# Nanobody Changes at a Helix-and-Loop Site on a Bacterial Synthase

## The two chains

Our target is 6-carboxy-5,6,7,8-tetrahydropterin synthase from bacteria, an enzyme best known from the pathway that makes the modified nucleoside queuosine. The binder is a nanobody, a single antibody domain of 122 residues. Structures and outcomes alike are computed here: every gain or loss in binding is a prediction, and nothing has been measured.

Target: MKTSITKICTFAAAHSLPGHQGKCRELHGHTYTLEVTVKGGVHSKGPAAGMVLDFADLERLMRRAVVDRLDHSHLNEVLDVVPTVEAIAGWAFARLTAQGLQVVRVRLWESPTSYAEVTA

Starting nanobody: QVQLVESGGGSVQPGESLRLSCQASGRISRLDSMAWYRQAPGKQRELVARIFSSGSTIYGDSAWGRFTISRDNTRNTVYLQMTSLNVEDTAVYYCNGYRFPDDPDLPDEDYWGRGTQVTVSS

Predicted structure:
């Protein structure tokens, strides 16, 4: 049996898509919803018994690696590529993996109906 | 800056136990996490276990149920207690330390030891 857990955070940021037609060429903002799914063994003992990882710890890692850097930012200045929702999701995946999390999936919503997903 | 030195590796028979130690030159309380990774010949380096500054731990698939990561901030040391060893556990084991700087303009700090060999053979 393999176990995974998911935590969800939100942030607001602005970007422009210079090669796009229409209003997306101009600087505009979104409220993004970041979903991060990680896997791991379930602890049998101790304060984390029954858990893969405490959700508070997962949220802290998500905030430090991703959310705090992107929130209230101009994404074109943070990323070195055009900040499509796909590119932002990939960037988040790489940063969370670098912290030693066993990331299964990052899903990044740029609206209530549109998301990109990066999997291992 | 943090230097990491692993010890406790060696040759053992299947079913035996071994305890690895990782001594840090700097205070390990400054690090956001410490970990053990391993790499067997011809395989990719894989996570064995990670311990965060909060005390929370995660385990890779190969270690779950048999290995325990712990730390001693007073001795500046992280341990990996391995039990029920089998030949598939033969690898070089690496200590890792990670620090995510508070200043977002500074790069992440990623520290690695040179590794210690563990060999399980009959």
């Amino acid at each position: 049996m393999k176990t995974s857990i998911t935590k969800i955070c939100t942030f607001a940021a602005a970007h422009s898509l210079p090669g796009h037609q229409g209003k997306c060429r101009e600087l505009h903002g979104h409220t993004y919803t970041l979903e991060v799914t990680v896997k791991g063994g379930v602890h049998s003992k101790g304060p984390a018994a029954g858990m893969v990882l405490d959700f508070a710890d997962l949220e802290r890692l998500m905030r430090r690696a991703v959310v705090d850097r992107l929130d209230h930012s101009h994404l074109n200045e943070v990323l070195d590529v055009v900040p499509t929702v796909e590119a932002i999701a990939g960037w988040a995946f790489a940063r969370l993996t670098a912290q030693g999390l066993q990331v299964v999936r990052v899903r990044l919503w740029e609206s209530p109906t549109s998301y990109a997903e990066v999997t291992a | 800056q943090v230097q990491l030195v692993e010890s406790g590796g060696g040759s053992v028979q299947p079913g035996e136990s071994l305890r690895l130690s990782c001594q840090a030159s700097g205070r390990i309380s400054r690090l956001d996490s410490m970990a053990w990774y391993r790499q067997a010949p011809g395989k990719q380096r894989e996570l064995v276990a990670r311990i965060f500054s909060s005390g929370s731990t995660i385990y890779g698939d190969s270690a779950w149920g048999r290995f325990t990561i712990s730390r001693d901030n007073t001795r500046n040391t992280v341990y990996l207690q391995m039990t029920s060893l089998n030949v598939e556990d033969t690898a070089v084991y690496y200590c890792n330390g990670y620090r995510f700087p508070d200043d977002p303009d500074l790069p992440d700090e990623d520290y690695w030891g040179r590794g210690t060999q563990v060999t399980v053979s009959s």

Numbering runs sequentially along each chain as shown.

## The site

The nanobody sits where helices meet loops. The target's helices offer a positively charged stretch, with Arg60, Arg64, Arg69 and Arg95, along with Asp57, Leu61, Ala65, Ala98 and Gln99. Its loops add Lys2, Gly41 to His43, Leu53 and Gly100 to Gln102.

In the starting model, binder Asp32 in CDR1 forms a salt bridge with target Arg64. From CDR2, binder Phe52 rests on target Leu61, Ser56 hydrogen-bonds to Asp57, and Ile58 covers Leu53. In CDR3, binder Tyr98 lies against target Ala98 and Gln99, while Phe100 sits among Arg64, Ala65 and Arg95. The framework helps too: binder Asp61 pairs with target Lys2, and Trp64 covers Gly41 and Val42.

Each design below is compared with the working design, meaning the best one so far.

## S56K + Y59Q

The first design makes two changes in CDR2, S56K and Y59Q. It ranks worse in predicted binding, so the starting nanobody remains the working design.

Before the changes, binder Ser56 hydrogen-bonds to target Asp57 and lies against it, and Tyr59 reaches target Gln102 through its backbone. The new complex is not modelled with confidence, so we can't say what Lys56 or Gln59 touches. A lysine near an aspartate sounds attractive on charge alone, but that expectation does not carry the pair. The contacts leave the result unexplained, and the two changes can't be separated.

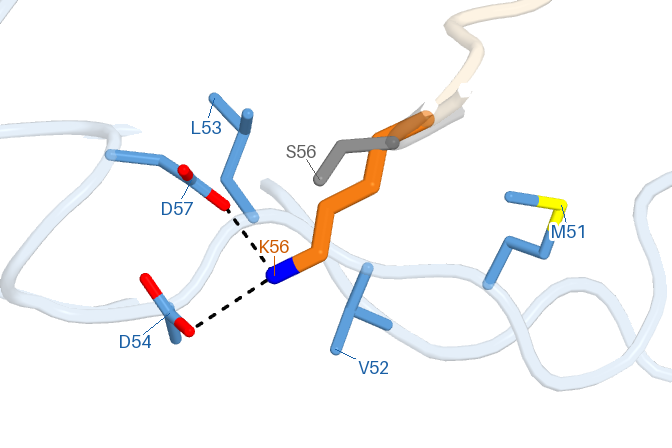
Close-up of S56K, with the old side chain in gray, the new one in orange and target residues Met51, Val52, Leu53, Asp54 and Asp57 in blue. Only one of the repeated predictions is pictured each time, with dashes for its possible hydrogen bonds; the description keeps to bonds found in a majority of the models.

## Y98E + D108G

Next come two changes in CDR3, Y98E and D108G. Together they are predicted to be harmless, ranking about level with the working design, which stays as it was.

Binder Tyr98 starts out against target Ala98 and Gln99, and binder Asp108 makes only slight contact with target Arg95. Glutamate gives up the aromatic ring and brings a negative charge; glycine removes a side chain altogether. Again the model offers no trustworthy placement for the new residues. The near-tie could mean that neither change matters much, or that one offsets the other.

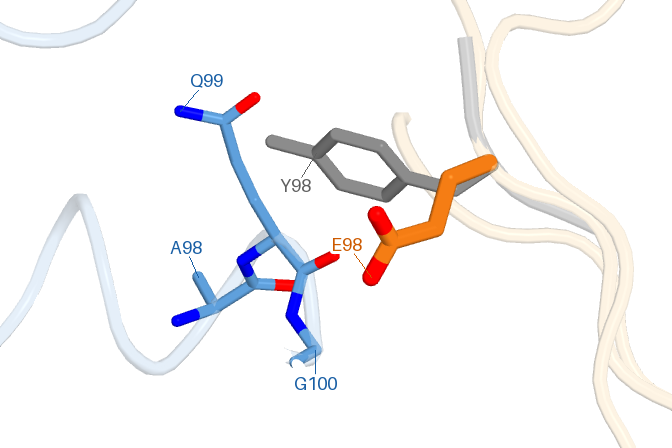
Close-up of Y98E, with the variant laid onto the earlier design's pose and target residues Ala98, Gln99 and Gly100 drawn.

## S29D + Y98F

This design pairs S29D in CDR1 with Y98F in CDR3. The predicted effect is strongly positive, and it becomes the working design, carrying both changes forward.

Position 29 has no steady contact with the target either before or after, so the contacts give Asp29 no visible role. Phe98 keeps Tyr98's place against target Ala98 and Gln99. What it loses is the hydroxyl group, and a plausible inference is that a purely apolar ring suits this spot better. The contact list doesn't account for the size of the gain, though: binder Asp102 even loses its salt bridge with target Arg64. Since the changes arrive together, neither can claim the credit.

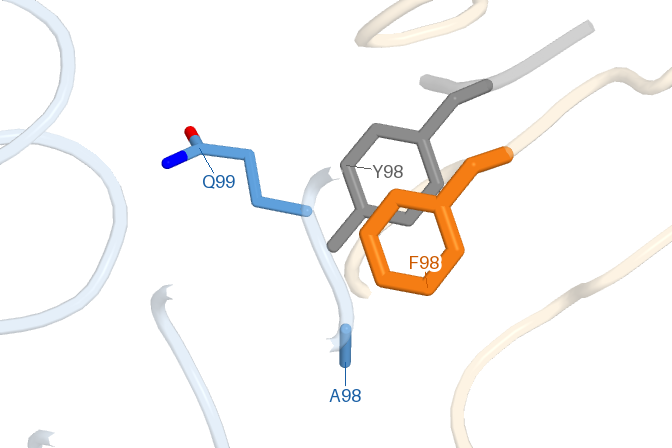
Close-up of Y98F, with target residues Ala98 and Gln99 drawn.

## F52V + F98I

Here two aromatic rings give way to smaller aliphatic side chains, through F52V in CDR2 and F98I in CDR3. The design ranks worse, and the working design keeps both phenylalanines.

Val52 still rests on target Leu61, as Phe52 did. Ile98, by contrast, keeps only a light touch on target Ala98 and Gln99. Nearby, binder Arg50 gains a side-chain hydrogen bond to the backbone of target Gln99, and binder Ser54 gains one to Asp57, while binder Tyr59 loses its backbone pairing with Gly41. The likely reading is that the smaller side chains cover less surface than the rings, and the new hydrogen bonds don't make up for it. How the blame divides between the two positions stays open.

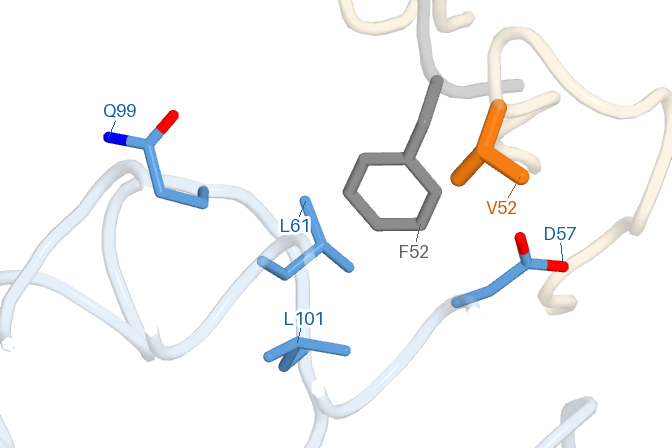
Close-up of F52V, with target residues Asp57, Leu61, Gln99 and Leu101 drawn.

## D32K + F52I

Now D32K in CDR1 joins F52I in CDR2. This pair is predicted to be very harmful, and neither change is kept.

In the working design, binder Asp32 forms a salt bridge with target Arg64, and binder Phe52 rests on target Leu61. The new complex has no reliable pose, so we can't read any replacement contacts. Charge suggests one reason: lysine puts a positive group where a negative one had been facing an arginine, turning attraction into likely repulsion. Phe52 changes at the same time, so its share of the loss is unknown.

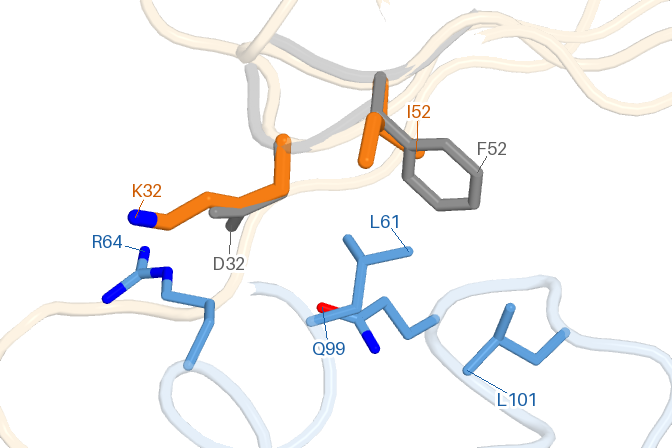
Close-up of F52I and D32K, with the variant laid onto the earlier design's pose and target residues Leu61, Arg64, Gln99 and Leu101 drawn.

## I58V

This design makes a single change in CDR2, I58V. It ranks far worse, a large predicted penalty for removing one carbon, and Ile58 stays in the working design.

Binder Ile58 covers target Leu53. Val58 no longer does; it only grazes target Gly100, and the whole pose shifts. Binder Asp32 now pairs with target Arg60, and Phe52 moves onto Leu53, while binder Leu47, Arg50 and Ser56 lose their packing on Gln102, Gly100 and Asp57 respectively. The inference is that valine is too short to fill the space isoleucine occupies. With only one change made, the predicted loss belongs to position 58.

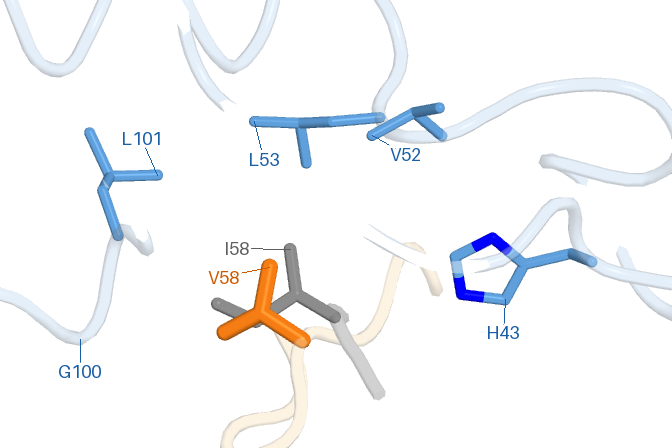
Close-up of I58V, with target residues His43, Val52, Leu53, Gly100 and Leu101 drawn.

## S33I + S56T

Two serines change next: S33I in CDR1 and S56T in CDR2. The predicted effect is strongly negative, and both serines remain.

In the working design, the side chain of binder Ser33 hydrogen-bonds to the backbone of target Gln99, while binder Ser56 hydrogen-bonds to target Asp57. The new pose can't be trusted in detail. Still, isoleucine has no polar group in its side chain, so it can't replace the hydrogen bond from position 33, and that may be part of the loss. Threonine keeps a hydroxyl, which makes its contribution harder to guess.

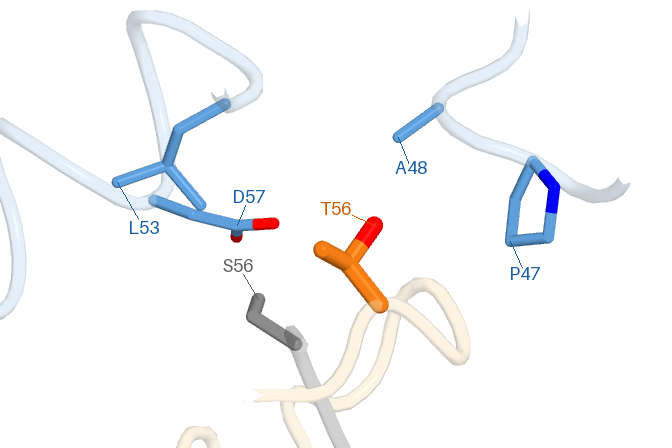
Close-up of S56T, with target residues Pro47, Ala48, Leu53 and Asp57 drawn.

## S56R

Position 56 now changes alone, to arginine. S56R ranks worse, and the working design keeps Ser56.

On paper the new side chain does well: Arg56 forms salt bridges with target Asp54 and Asp57 and still lies against Asp57. But the pose shifts around it. Binder Leu47 comes off target Gln102, Arg50 comes off Gly100, and Thr57 loses its backbone hydrogen bond to His43. Binder Ile58 does gain packing on Gly100. A fair inference is that the added charge pairing doesn't repay what is lost around it.

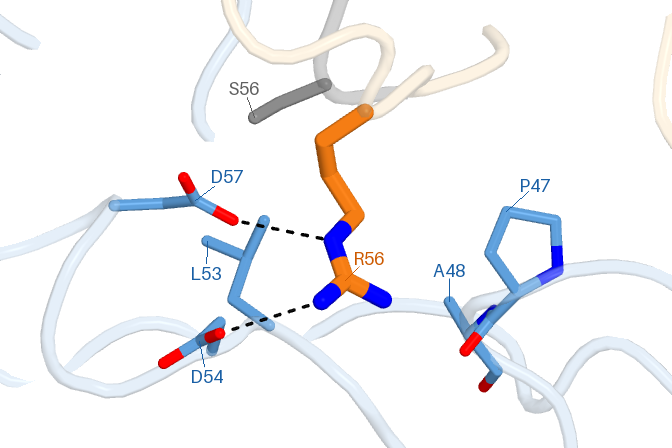
Close-up of S56R, with target residues Pro47, Ala48, Leu53, Asp54 and Asp57 drawn.

## F52I + F100D

This design replaces two phenylalanines, through F52I in CDR2 and F100D in CDR3. It is predicted to be very harmful, and the working design is unchanged.

Before the changes, binder Phe52 rests on target Leu61, and Phe100 lies against Arg64, Ala65, Arg95 and Gln99. No dependable pose shows where Ile52 and Asp100 end up. Aspartate is much smaller than phenylalanine, so it probably can't cover the same stretch of helix, even with arginines nearby to welcome its charge. How much Ile52 adds to the damage can't be told.

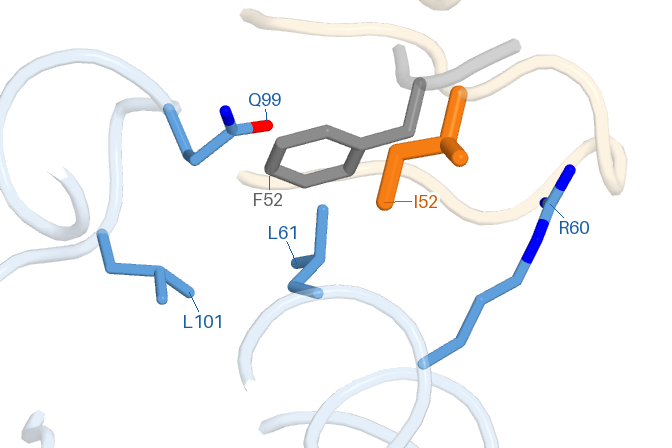
Close-up of F52I, with target residues Arg60, Leu61, Gln99 and Leu101 drawn.

## D32M

Back in CDR1, D32M is tested by itself. It ranks worse, so Asp32 stays.

Binder Asp32 had its salt bridge with target Arg64. Met32 lies against target Arg60 instead, and the nanobody settles into a different pose. Methionine can make contact but carries no charge, so losing the ionic pairing is the simplest explanation. The changed pose means other contacts may matter as well.

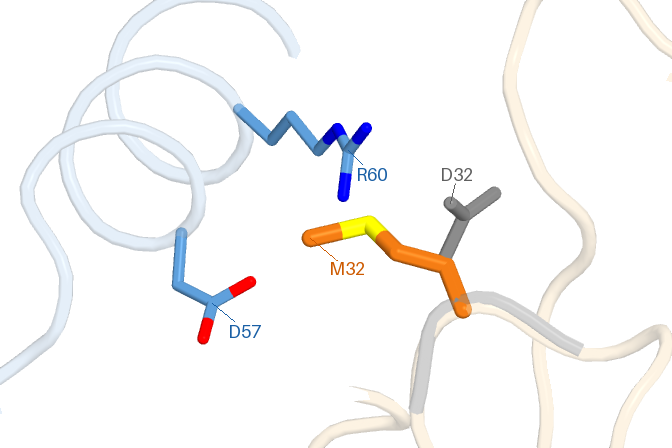
Close-up of D32M, with the old binder laid onto the new pose and target residues Asp57 and Arg60 drawn.

## R50S + F100D

F100D returns, this time beside R50S in CDR2. The design ranks worse, and the working design holds.

The new residues do find partners. Asp100 forms a salt bridge with target Arg64, and Ser50 hydrogen-bonds through its side chain to the backbone of target Gly100 while still lying against it. Binder Asp32 also gains a salt bridge with Arg60. On the other side of the ledger, binder Tyr59 loses its contacts with target Gly41 and His43, Ser56 comes away from Asp57, and the broad cover of Phe100 is gone. Perhaps one ionic pair is a poor trade for a large aromatic surface, though R50S may share the blame.

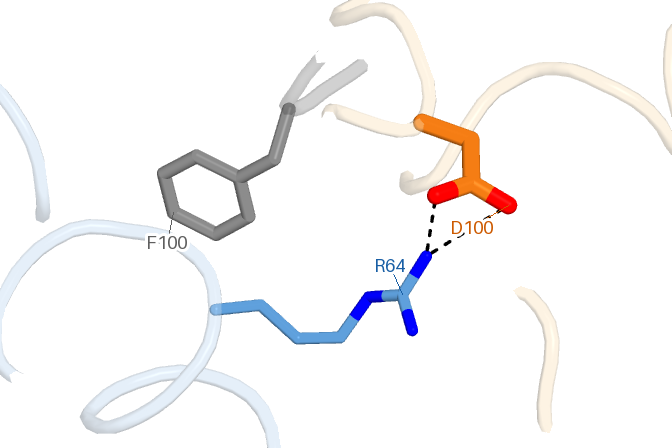
Close-up of F100D, with the old binder laid onto the new pose and target residue Arg64 drawn.

## Y59Q + F98Y

This design combines Y59Q in CDR2 with F98Y in CDR3, which restores the starting tyrosine. It is predicted to be harmful, and neither change is kept.

The contacts barely register the difference. Gln59 keeps the backbone pairing with target Gly41 and the packing on His43, and Tyr98 still lies against Ala98 and Gln99. Binder Asp102 even regains its salt bridge with target Arg64, while Phe100 loses its contact with Gln99. The listed contacts don't explain the drop. It is compatible with a preference for phenylalanine at 98, but Y59Q prevents a clean reading.

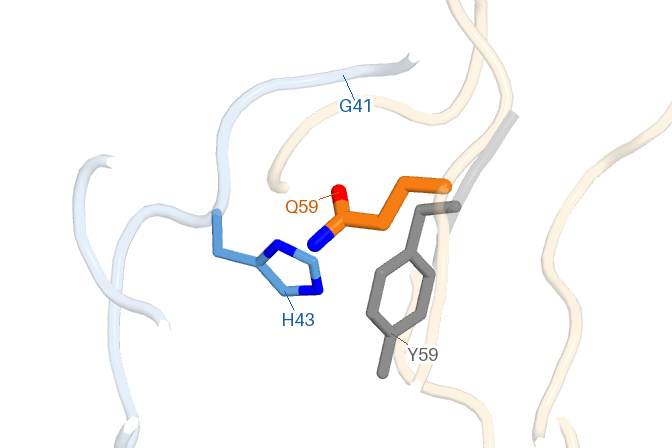
Close-up of Y59Q, with target residues Gly41 and His43 drawn.

## S56L + D105S

Position 56 changes once more, with S56L in CDR2 alongside D105S in CDR3. The design ranks better, and both changes enter the working design.

Ser56 had a hydrogen bond to target Asp57. Leu56 gives that up but packs on both Leu53 and Asp57. The likely attraction is apolar contact with Leu53, something the charged side chains tried here could not offer as well. The pose shifts too: binder Leu47 moves from target Gln102 to Gly100, and the Arg50 side chain now hydrogen-bonds to the backbone of Gln99, while Thr57 loses its backbone hydrogen bond to His43. Position 105 has no steady contact before or after, but its effect was never tested separately.

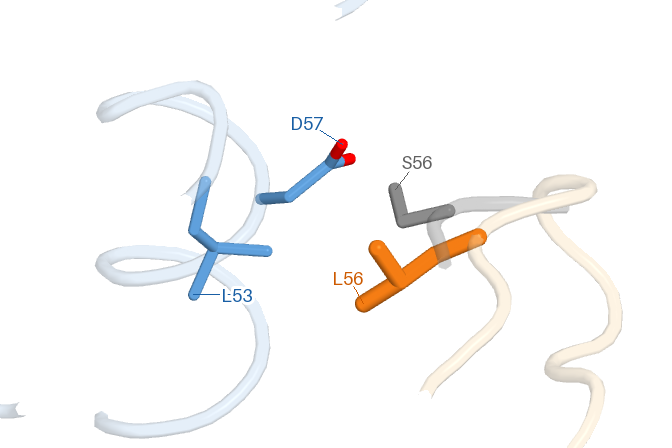
Close-up of S56L, with target residues Leu53 and Asp57 drawn.

## S54A

A single small change follows in CDR2, S54A. It is predicted to be helpful, and Ala54 joins the working design.

Binder Ser54 only skims target Asp57 and Arg60, and Ala54 only skims Arg60. Serine's hydroxyl had no steady partner here, so removing it may cost nothing and spare a polar group from being buried. Binder Phe100 also gains contact with target Leu61. The direct contacts are too slight to say more.

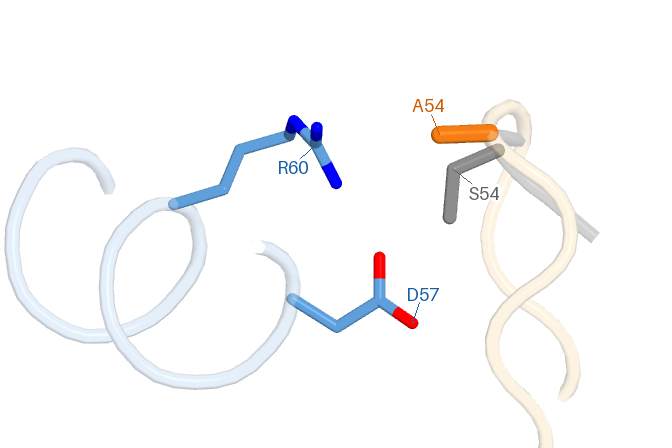
Close-up of S54A, with target residues Asp57 and Arg60 drawn.

## L106Q

In CDR3, L106Q swaps an apolar side chain for a polar one. It is predicted to be harmless, ranking about the same, so the working design keeps Leu106.

Binder Leu106 reaches target Arg69 through a backbone hydrogen bond, and Gln106 makes the same one. Since the backbone does the work, it makes sense that the side chain matters little.

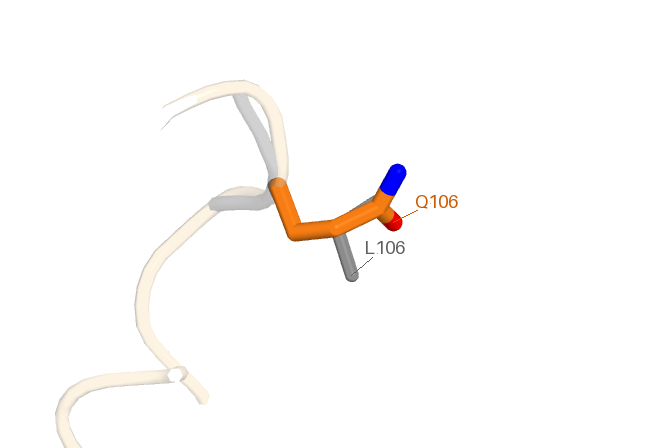
Close-up of L106Q, where no target residue is close enough to be drawn.

## The design that ranks highest

The best design overall carries S29D, S54A, S56L, Y98F and D105S, and ranks far better than the start in predicted binding.

Final nanobody: QVQLVESGGGSVQPGESLRLSCQASGRIDRLDSMAWYRQAPGKQRELVARIFSAGLTIYGDSAWGRFTISRDNTRNTVYLQMTSLNVEDTAVYYCNGFRFPDDPSLPDEDYWGRGTQVTVSS

Its interface is modelled with confidence. Binder Asp32 and Asp102 both pair with target Arg64, and Asp108 pairs with Arg69 and Arg95. Phe52 and Phe100 meet at target Leu61, with Phe100 also covering Arg64, Ala65 and Gln99.

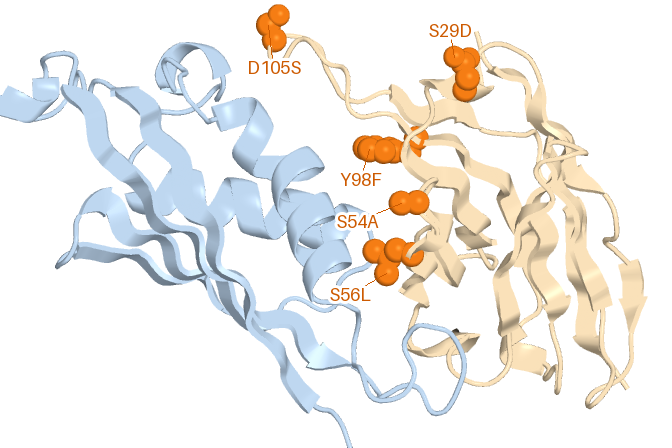
The whole final complex, with the target in pale blue, the binder in pale orange and the side chains that differ from the start as orange spheres.

## What this target wants from a binder

The predictions favor acids facing the target's arginines. At binder position 32, aspartate outranks methionine tested alone and lysine tested in a pair, so a positive charge there looks like something to avoid.

They also favor apolar side chains of the right size. Position 58 gives the clearest lesson: isoleucine fits, and valine alone is costly. Position 56 seems to want leucine, since arginine ranks worse alone, and lysine and threonine rank worse in pairs; leucine's own gain came with D105S. At position 54, alanine is enough.

Aromatic rings look right at positions 52, 98 and 100, with more doubt, because every test there involved a second change. Phenylalanine is the best choice seen at 98. At 100, aspartate fails in two different pairs, even when it reaches target Arg64.

Ser33 is probably worth keeping for its hydrogen bond, while position 106 works through its backbone and tolerates a polar side chain. Binder Leu47, Asp61 and Trp64 also touch the target but were never varied, so their importance remains untested. The broader caution is that a new salt bridge or hydrogen bond is not predicted to help if it costs the fit around it.